The target was a phage protein.

Target sequence: MFEIKLKKGGVEKEFKKDFISVEDNLLAIEHQVRQQALYSGEKDIFNPAKHRKVNEAYLQMFVDMYQKQFTVEDLKQADMSILDELNELYLEALGGKKEESDEETEGEEKKEQ

Starting nanobody (VHH), numbered sequentially along the chain: EVQLVESGGGLVQPGGSLTLSCAASTFNFDLVDMAWYRQAPGKKRELVAYIRTSGSANYMKSVKGRFTISRDNAKNSVYLQMNSLRAEDTAVYYCAARRPGGIREYWGQGTLVTVSS

The two are predicted to dock like this:
Amino acid sequence: MFEIKLKKGGVEKEFKKDFISVEDNLLAIEHQVRQQALYSGEKDIFNPAKHRKVNEAYLQMFVDMYQKQFTVEDLKQADMSILDELNELYLEALGGKKEESDEETEGEEKKEQ
Amino acid sequence: EVQLVESGGGLVQPGGSLTLSCAASTFNFDLVDMAWYRQAPGKKRELVAYIRTSGSANYMKSVKGRFTISRDNAKNSVYLQMNSLRAEDTAVYYCAARRPGGIREYWGQGTLVTVSS
Repeated sequence: MFEIKLKKGGVEKEFKKDFISVEDNLLAIEHQVRQQALYSGEKDIFNPAKHRKVNEAYLQMFVDMYQKQFTVEDLKQADMSILDELNELYLEALGGKKEESDEETEGEEKKEQ
Repeated sequence: EVQLVESGGGLVQPGGSLTLSCAASTFNFDLVDMAWYRQAPGKKRELVAYIRTSGSANYMKSVKGRFTISRDNAKNSVYLQMNSLRAEDTAVYYCAARRPGGIREYWGQGTLVTVSS
């Protein structure tokens, strides 16, 4: 289960995501490709407009992963710390499991119990 | 928390060389991309060089061939070797870190490089 808190209309609301779907994985792969293309380009990596385009697509990816319960504008108004929380979802969507979990030993692997 | 500390700045003559160092603490260095930015007085901060976890790198056009970014994961450090320095390279140089995929960057305090006769 994944969850984030956002202020929407001046009120803090919690948004939840129960599991990572196949569509979430496809969206994460698309972001990975877009970002790699940006950072591989000799000119693009130095172009602020190209960075903004890729970074807004990154935010839209999370909007889509949470079934559009909030908007990119809602994310843009959030405290910057939310980017670290969102990135954890992106990483899990890419691989399905964290390699070195920051929450390691938080309970056991459910599958092995 | 992520902390980045730059060093190696100083006064150097045109045509000279300097090596900047950035030591990272409190995170998995081999999982982050690293960059050097610079800011001259009255100018916008600009990306100078970028190095990925793979070791591959990109350089701004004006420094390509003169500057080399490198990383030493065992020492949690990134370096900027600056050769053939010019007056226009005078700036405060900042080290930055970013996780692949993410858009947030973590910054150091900067180190001053002055290129002057």

All structures and effects on binding described here were computed, and none was measured.

## Design 1: G101Y

The CDR3 substitution G101Y was predicted to destabilize the complex. In the starting nanobody, the backbone of G101 formed hydrogen bonds with target H31 and Q35, whereas the tyrosine variant could not be placed reliably. Glycine lets a loop lie close against a helix, and an aromatic ring probably obstructed that approach. The starting nanobody remained the parent sequence.

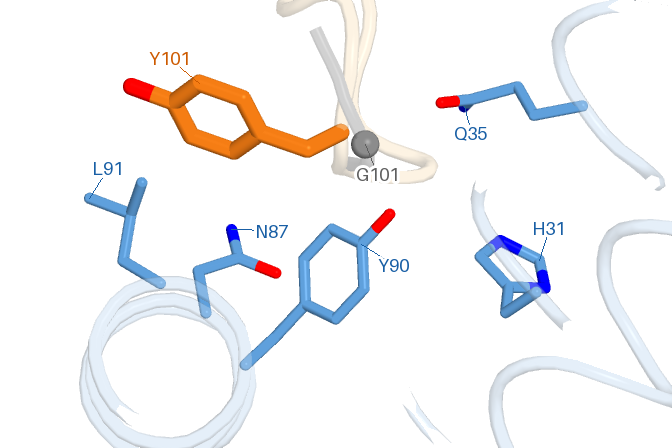
G101Y near target H31, Q35, N87, Y90 and L91, with the old side chain in gray, the new one in orange and target residues in blue. In every panel, a dashed line is a polar contact in that particular model; the discussion ignores those that don't recur across predictions.

## Design 2: G101L

With G101L, predicted binding was reduced. No dependable binding geometry emerged to show whether the backbone bonds to target H31 and Q35 survived. An aliphatic side chain was thus disfavored along with an aromatic one, suggesting that the position needed the small size or backbone flexibility of glycine. G101 was kept.

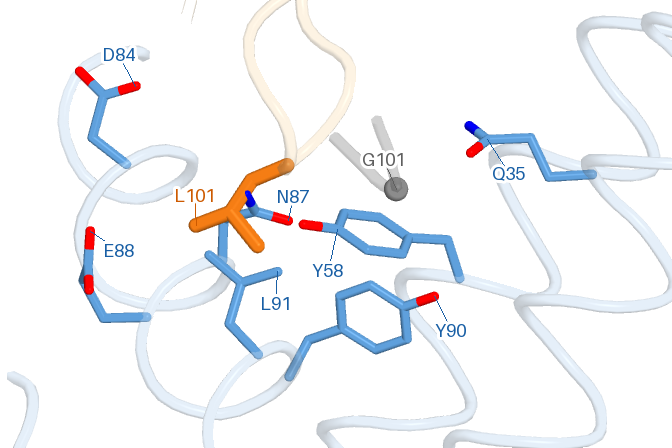
G101L overlaid on the parent pose, with target residues including Q35, N87, Y90 and L91.

## Design 3: R98V

R98V, in CDR3, was predicted to diminish binding. The arginine had both packed against target Y39 and hydrogen-bonded to it, but the placement of the valine variant was uncertain. Valine is short and has no side-chain donor, so it probably could not fill this double role. The parent sequence was retained.

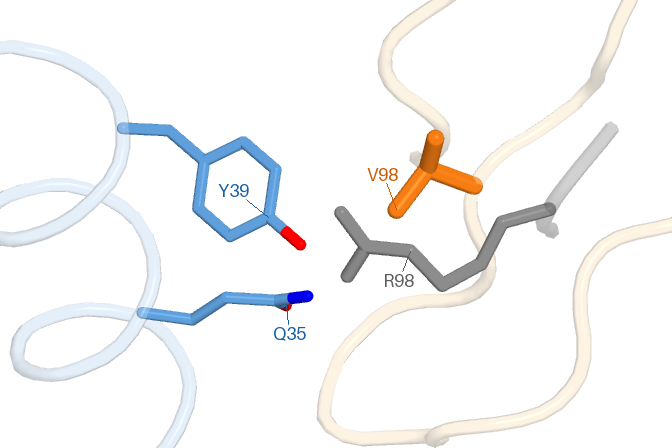
R98V beside target Q35 and Y39.

## Design 4: N58M

Predicted binding was essentially unchanged by N58M in CDR2. Asparagine had touched only target I45, while methionine lay against Y39, G41, E42 and I45. Target E42 also gained a hydrogen bond from the backbone of binder Y59 and a contact with binder K64. The wider footprint brought no clear benefit, perhaps because ordering a flexible side chain has a cost, and the substitution was not adopted.

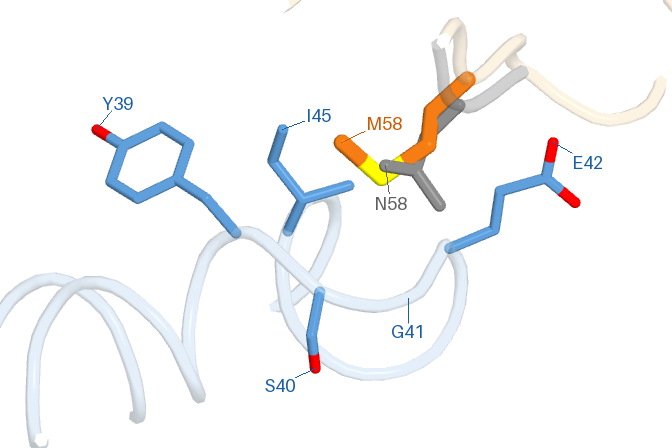
N58M with target Y39, S40, G41, E42 and I45.

## Design 5: R104L

The CDR3 substitution R104L reduced predicted binding. R104 had rested on target M80 and L83 while forming a salt bridge with D84, and the variant had no well-defined bound arrangement. Leucine can offer nonpolar surface but cannot pair with a carboxylate, so the charge or reach of arginine probably mattered. R104 stayed in place.

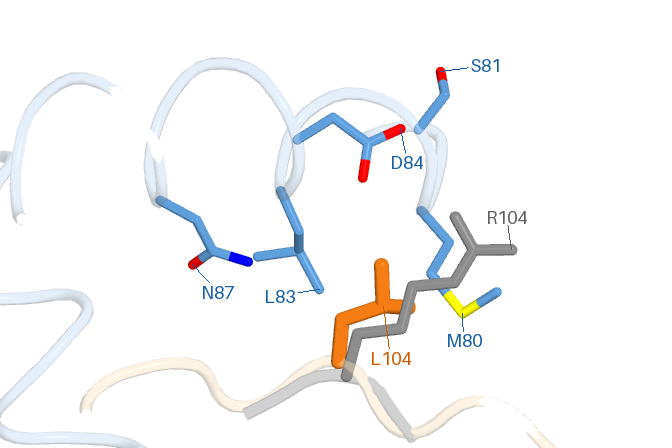
R104L among target M80, S81, L83, D84 and N87.

## Design 6: R99L

R99L, also in CDR3, was predicted to destabilize the complex. It removed the positive charge that had formed a salt bridge with target E88, and the contacts of leucine could not be assigned with confidence. Loss of that ion pair was the simplest explanation. The substitution was discarded.

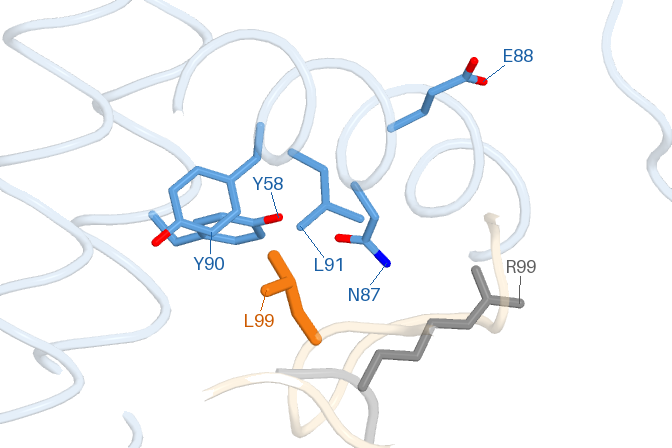
R99L with target residues including N87, E88 and L91.

## Design 7: N58I

N58I was predicted to stabilize the complex. Where asparagine had met target I45 alone, isoleucine packed against E42, I45 and F46. Its compact, branched shape may have suited this largely nonpolar patch, although added contact was an incomplete explanation, since methionine had also broadened the footprint. The N58I variant became the parent sequence.

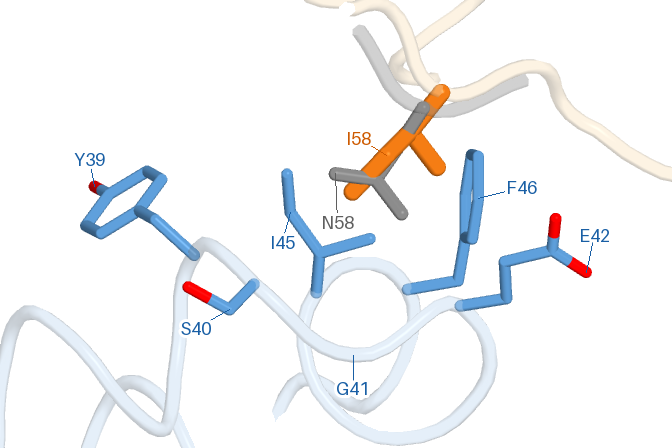
N58I alongside target residues including E42, I45 and F46.

## Design 8: R99N

Predicted binding was sharply reduced by R99N. The parent arginine had paired with target E88, whereas the asparagine variant gave no trustworthy pose. A neutral polar residue was therefore no remedy for the loss seen with leucine, which suggested a need for a long, positively charged side chain. R99 was retained.

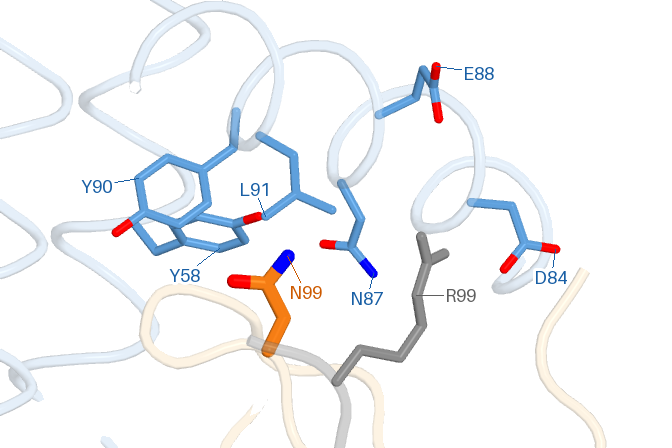
R99N near target residues including D84, N87 and E88.

## Design 9: G101Y with I58 present

G101Y, this time added to the parent sequence carrying I58, was predicted to destabilize the complex severely. Glycine had again bonded through its backbone to target H31 and Q35, and the tyrosine variant again could not be positioned with any certainty. The change in CDR2 apparently did not make up for bulk at this point in CDR3, and the design was set aside.

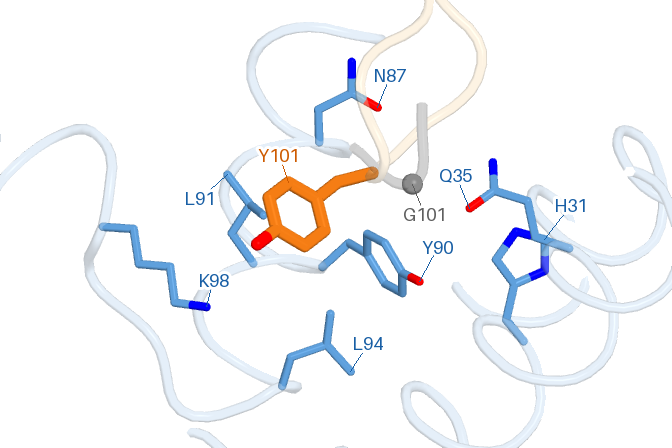
G101Y in the I58 background, with target residues including H31, Q35, Y90 and L94.

## Design 10: R98N

R98N was predicted to diminish binding greatly. In this parent sequence, binder R98 hydrogen-bonded to target Q35 and lay against Q35 and Y39. How the variant would sit was unresolved. Asparagine can donate hydrogen bonds but, like valine, is much shorter than arginine, so reach was probably part of the requirement. The arginine was kept.

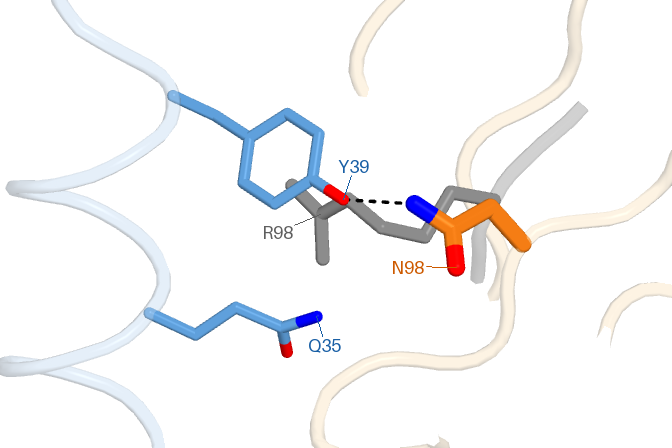
R98N next to target Q35 and Y39.

## Design 11: G102I

With G102I in CDR3, predicted binding was strongly reduced. The backbone of G102 had hydrogen-bonded to target Q35 and N87, linking two helical segments, and no reliable model of the variant complex was obtained. A β-branched residue adds bulk and restricts backbone angles, either of which could have disturbed this fit. G102 was retained.

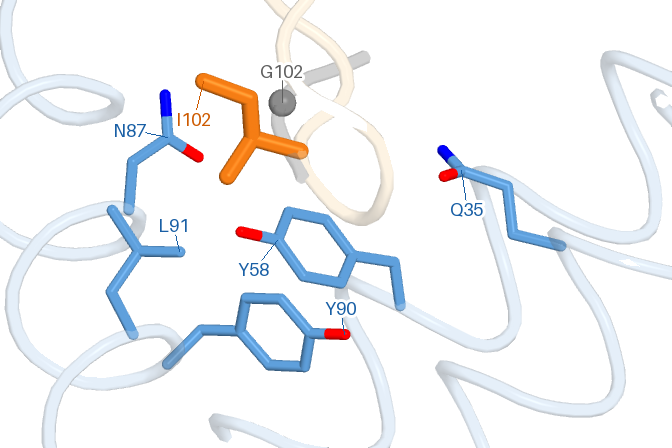
G102I among target Q35, Y58, N87, Y90 and L91.

## Design 12: Y106K

The CDR3 substitution Y106K was predicted to destabilize the complex markedly. Tyrosine had formed a hydrogen bond with target D84, while the lysine variant could not be confidently placed. Although lysine might in principle pair with aspartate, D84 already had a cationic partner in binder R104. A further flexible, charged side chain may have been a poor replacement for a hydroxyl held on a rigid ring. The parent sequence was kept.

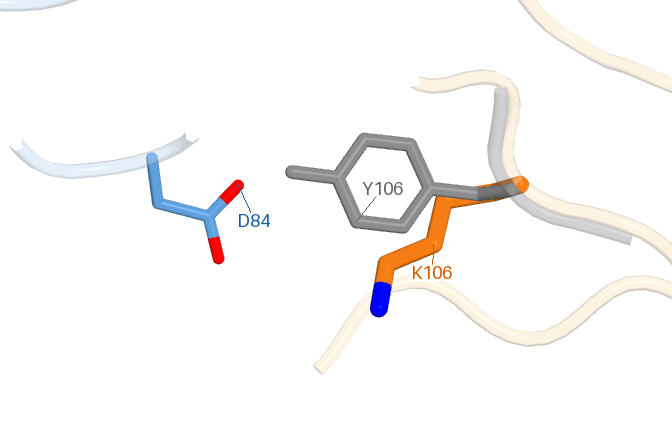
Y106K beside target D84.

## Design 13: Y50N

Y50N, in CDR2, was predicted to boost binding substantially. Tyrosine had packed against target Y39 and I45, and asparagine kept only the I45 contact. At the same time, binder R52 exchanged its hydrogen bond to the backbone of target Y39 for one to S40. Removing the large ring may have relieved crowding and let CDR2 settle more favorably, even with less direct contact at position 50. Y50N joined N58I in the parent sequence.

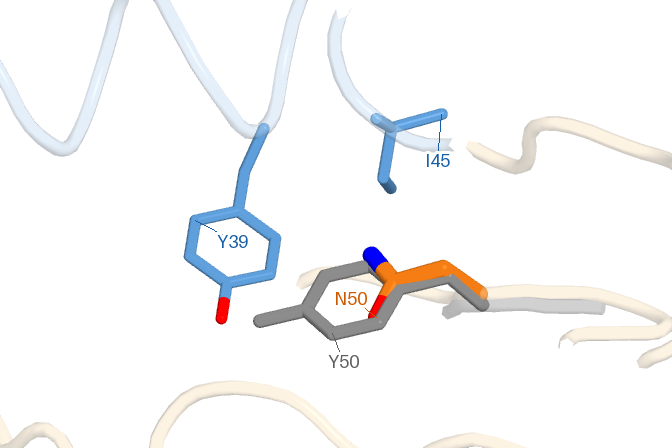
Y50N with target Y39 and I45.

## Design 14: Y106M

Predicted binding was reduced by Y106M. The hydrogen bond from tyrosine to target D84 was lost, and methionine made no persistent contact with the target. Taken with the lysine variant, this suggested that neither positive charge nor hydrophobic bulk alone could replace the phenolic side chain. Y106 was retained.

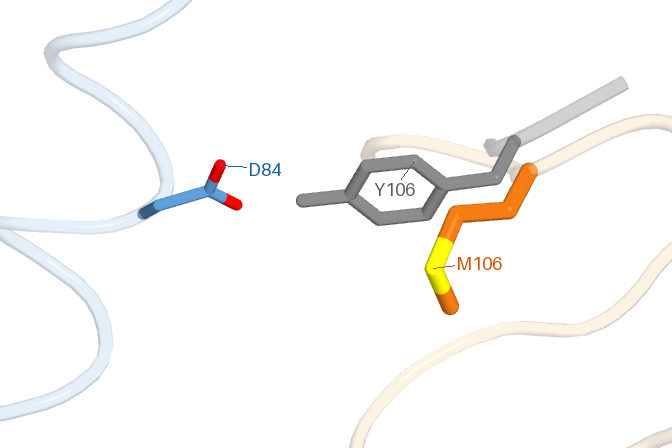
Y106M near target D84.

## Design 15: E105L

With E105L in CDR3, predicted binding was improved. Neither glutamate nor leucine touched the target consistently, so direct contacts did not explain the result. Removing a negative charge from a loop that bound near target D84 and E88 may have helped, or leucine may have favored the bound shape of CDR3. E105L was carried forward with Y50N and N58I.

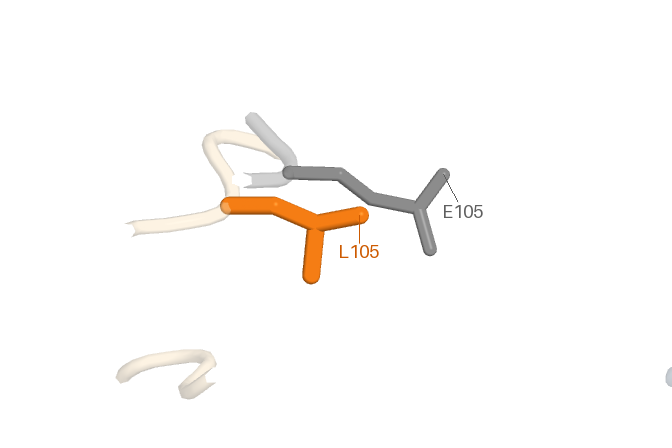
E105L on the binder, with no target residue close enough to be drawn.

## Design 16: I58W

I58W was predicted to diminish binding drastically. Isoleucine had by now been packed against target S40, E42, I45 and F46, but the tryptophan variant lacked a credible bound position. The rigid indole was probably too large for a site that had accepted the more pliable methionine. I58 remained in the parent sequence.

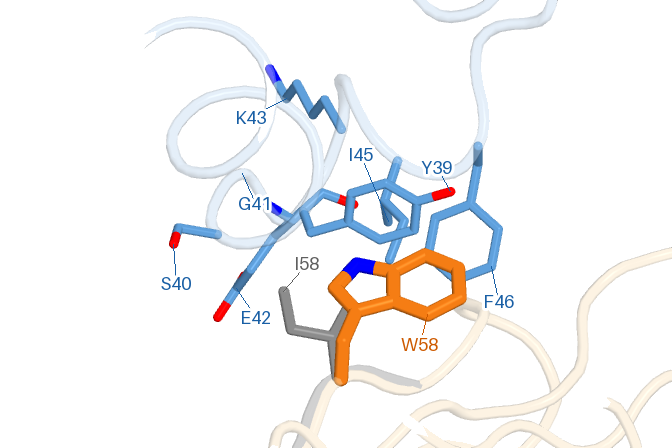
I58W overlaid on the parent pose, with target residues including S40, E42, I45 and F46.

## Design 17: Y59H

The CDR2 substitution Y59H left predicted binding about the same. Both tyrosine and histidine only grazed target F46, consistent with a peripheral role for this side chain. The backbone hydrogen bond from binder G102 to target N87 was absent in the variant, without an evident penalty. The substitution was not carried forward.

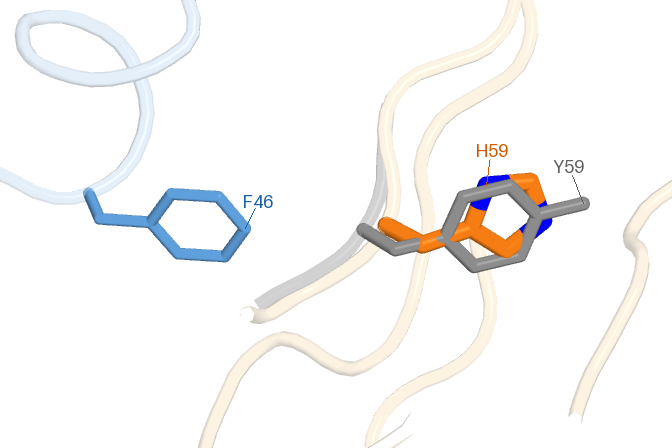
Y59H beside target F46.

## Design 18: I58S

After I58S, predicted binding was little changed. Serine touched only target I45, giving up the contacts of isoleucine with S40, E42 and F46. Extensive nonpolar packing at binder position 58 therefore seemed dispensable, at least with N50 and L105 present. The contacts did not explain why serine matched isoleucine when asparagine, in an earlier background, had not. The parent sequence was retained.

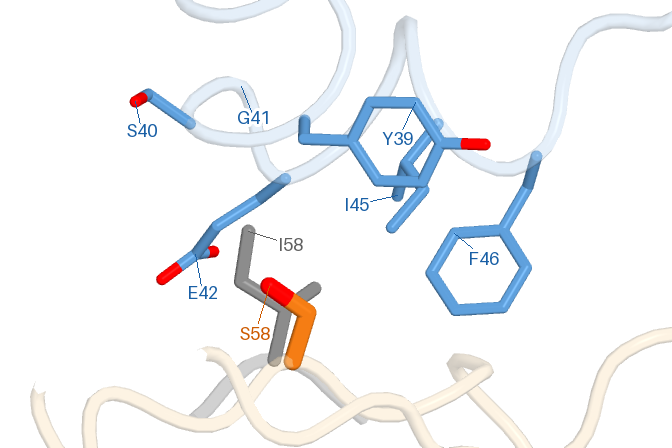
I58S with target Y39, S40, G41, E42, I45 and F46.

## Final sequence and interface preferences

The highest-ranked design carried forward contained Y50N, N58I and E105L. Its predicted binding was greatly improved over that of the starting nanobody, and its interface was modelled with confidence.

Final sequence: EVQLVESGGGLVQPGGSLTLSCAASTFNFDLVDMAWYRQAPGKKRELVANIRTSGSAIYMKSVKGRFTISRDNAKNSVYLQMNSLRAEDTAVYYCAARRPGGIRLYWGQGTLVTVSS

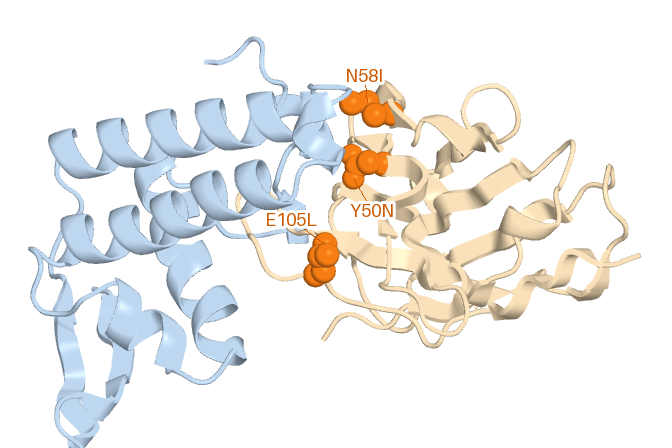
The whole final complex, with the target in pale blue, the binder in pale orange and side chains that differ from the start as orange spheres.

The predictions favored a CDR3 that brought its backbone close to the target helices, flanked by long, charged side chains. Binder G101 and G102 together hydrogen-bonded to target H31, Q35 and N87, and the backbone of binder P100 also bonded to N87. Among the binder's arginines, R98 engaged target Q35 and Y39, R99 paired with E88, and R104 paired with D84 while resting on M80 and L83. Binder Y106 supplied another hydrogen bond to D84. Binder I103, which was never varied, packed against target N55, Y58 and L83.

A second patch centered on target I45 and F46, covered by binder L47, N50, I58 and M60. At its edge, binder R52 bonded to target S40, and binder K64 formed a salt bridge with target E42. Here the predictions favored modest size over maximal contact: asparagine ranked well above tyrosine at position 50, and isoleucine suited position 58, with serine comparable in the final background. Away from direct contact, leucine was preferred to glutamate at position 105.

The changes to avoid, according to the predictions, were bulky residues at binder positions 101 and 102, shorter neutral replacements for R98, R99 or R104, loss of the tyrosine at 106, and a side chain as large as tryptophan at 58.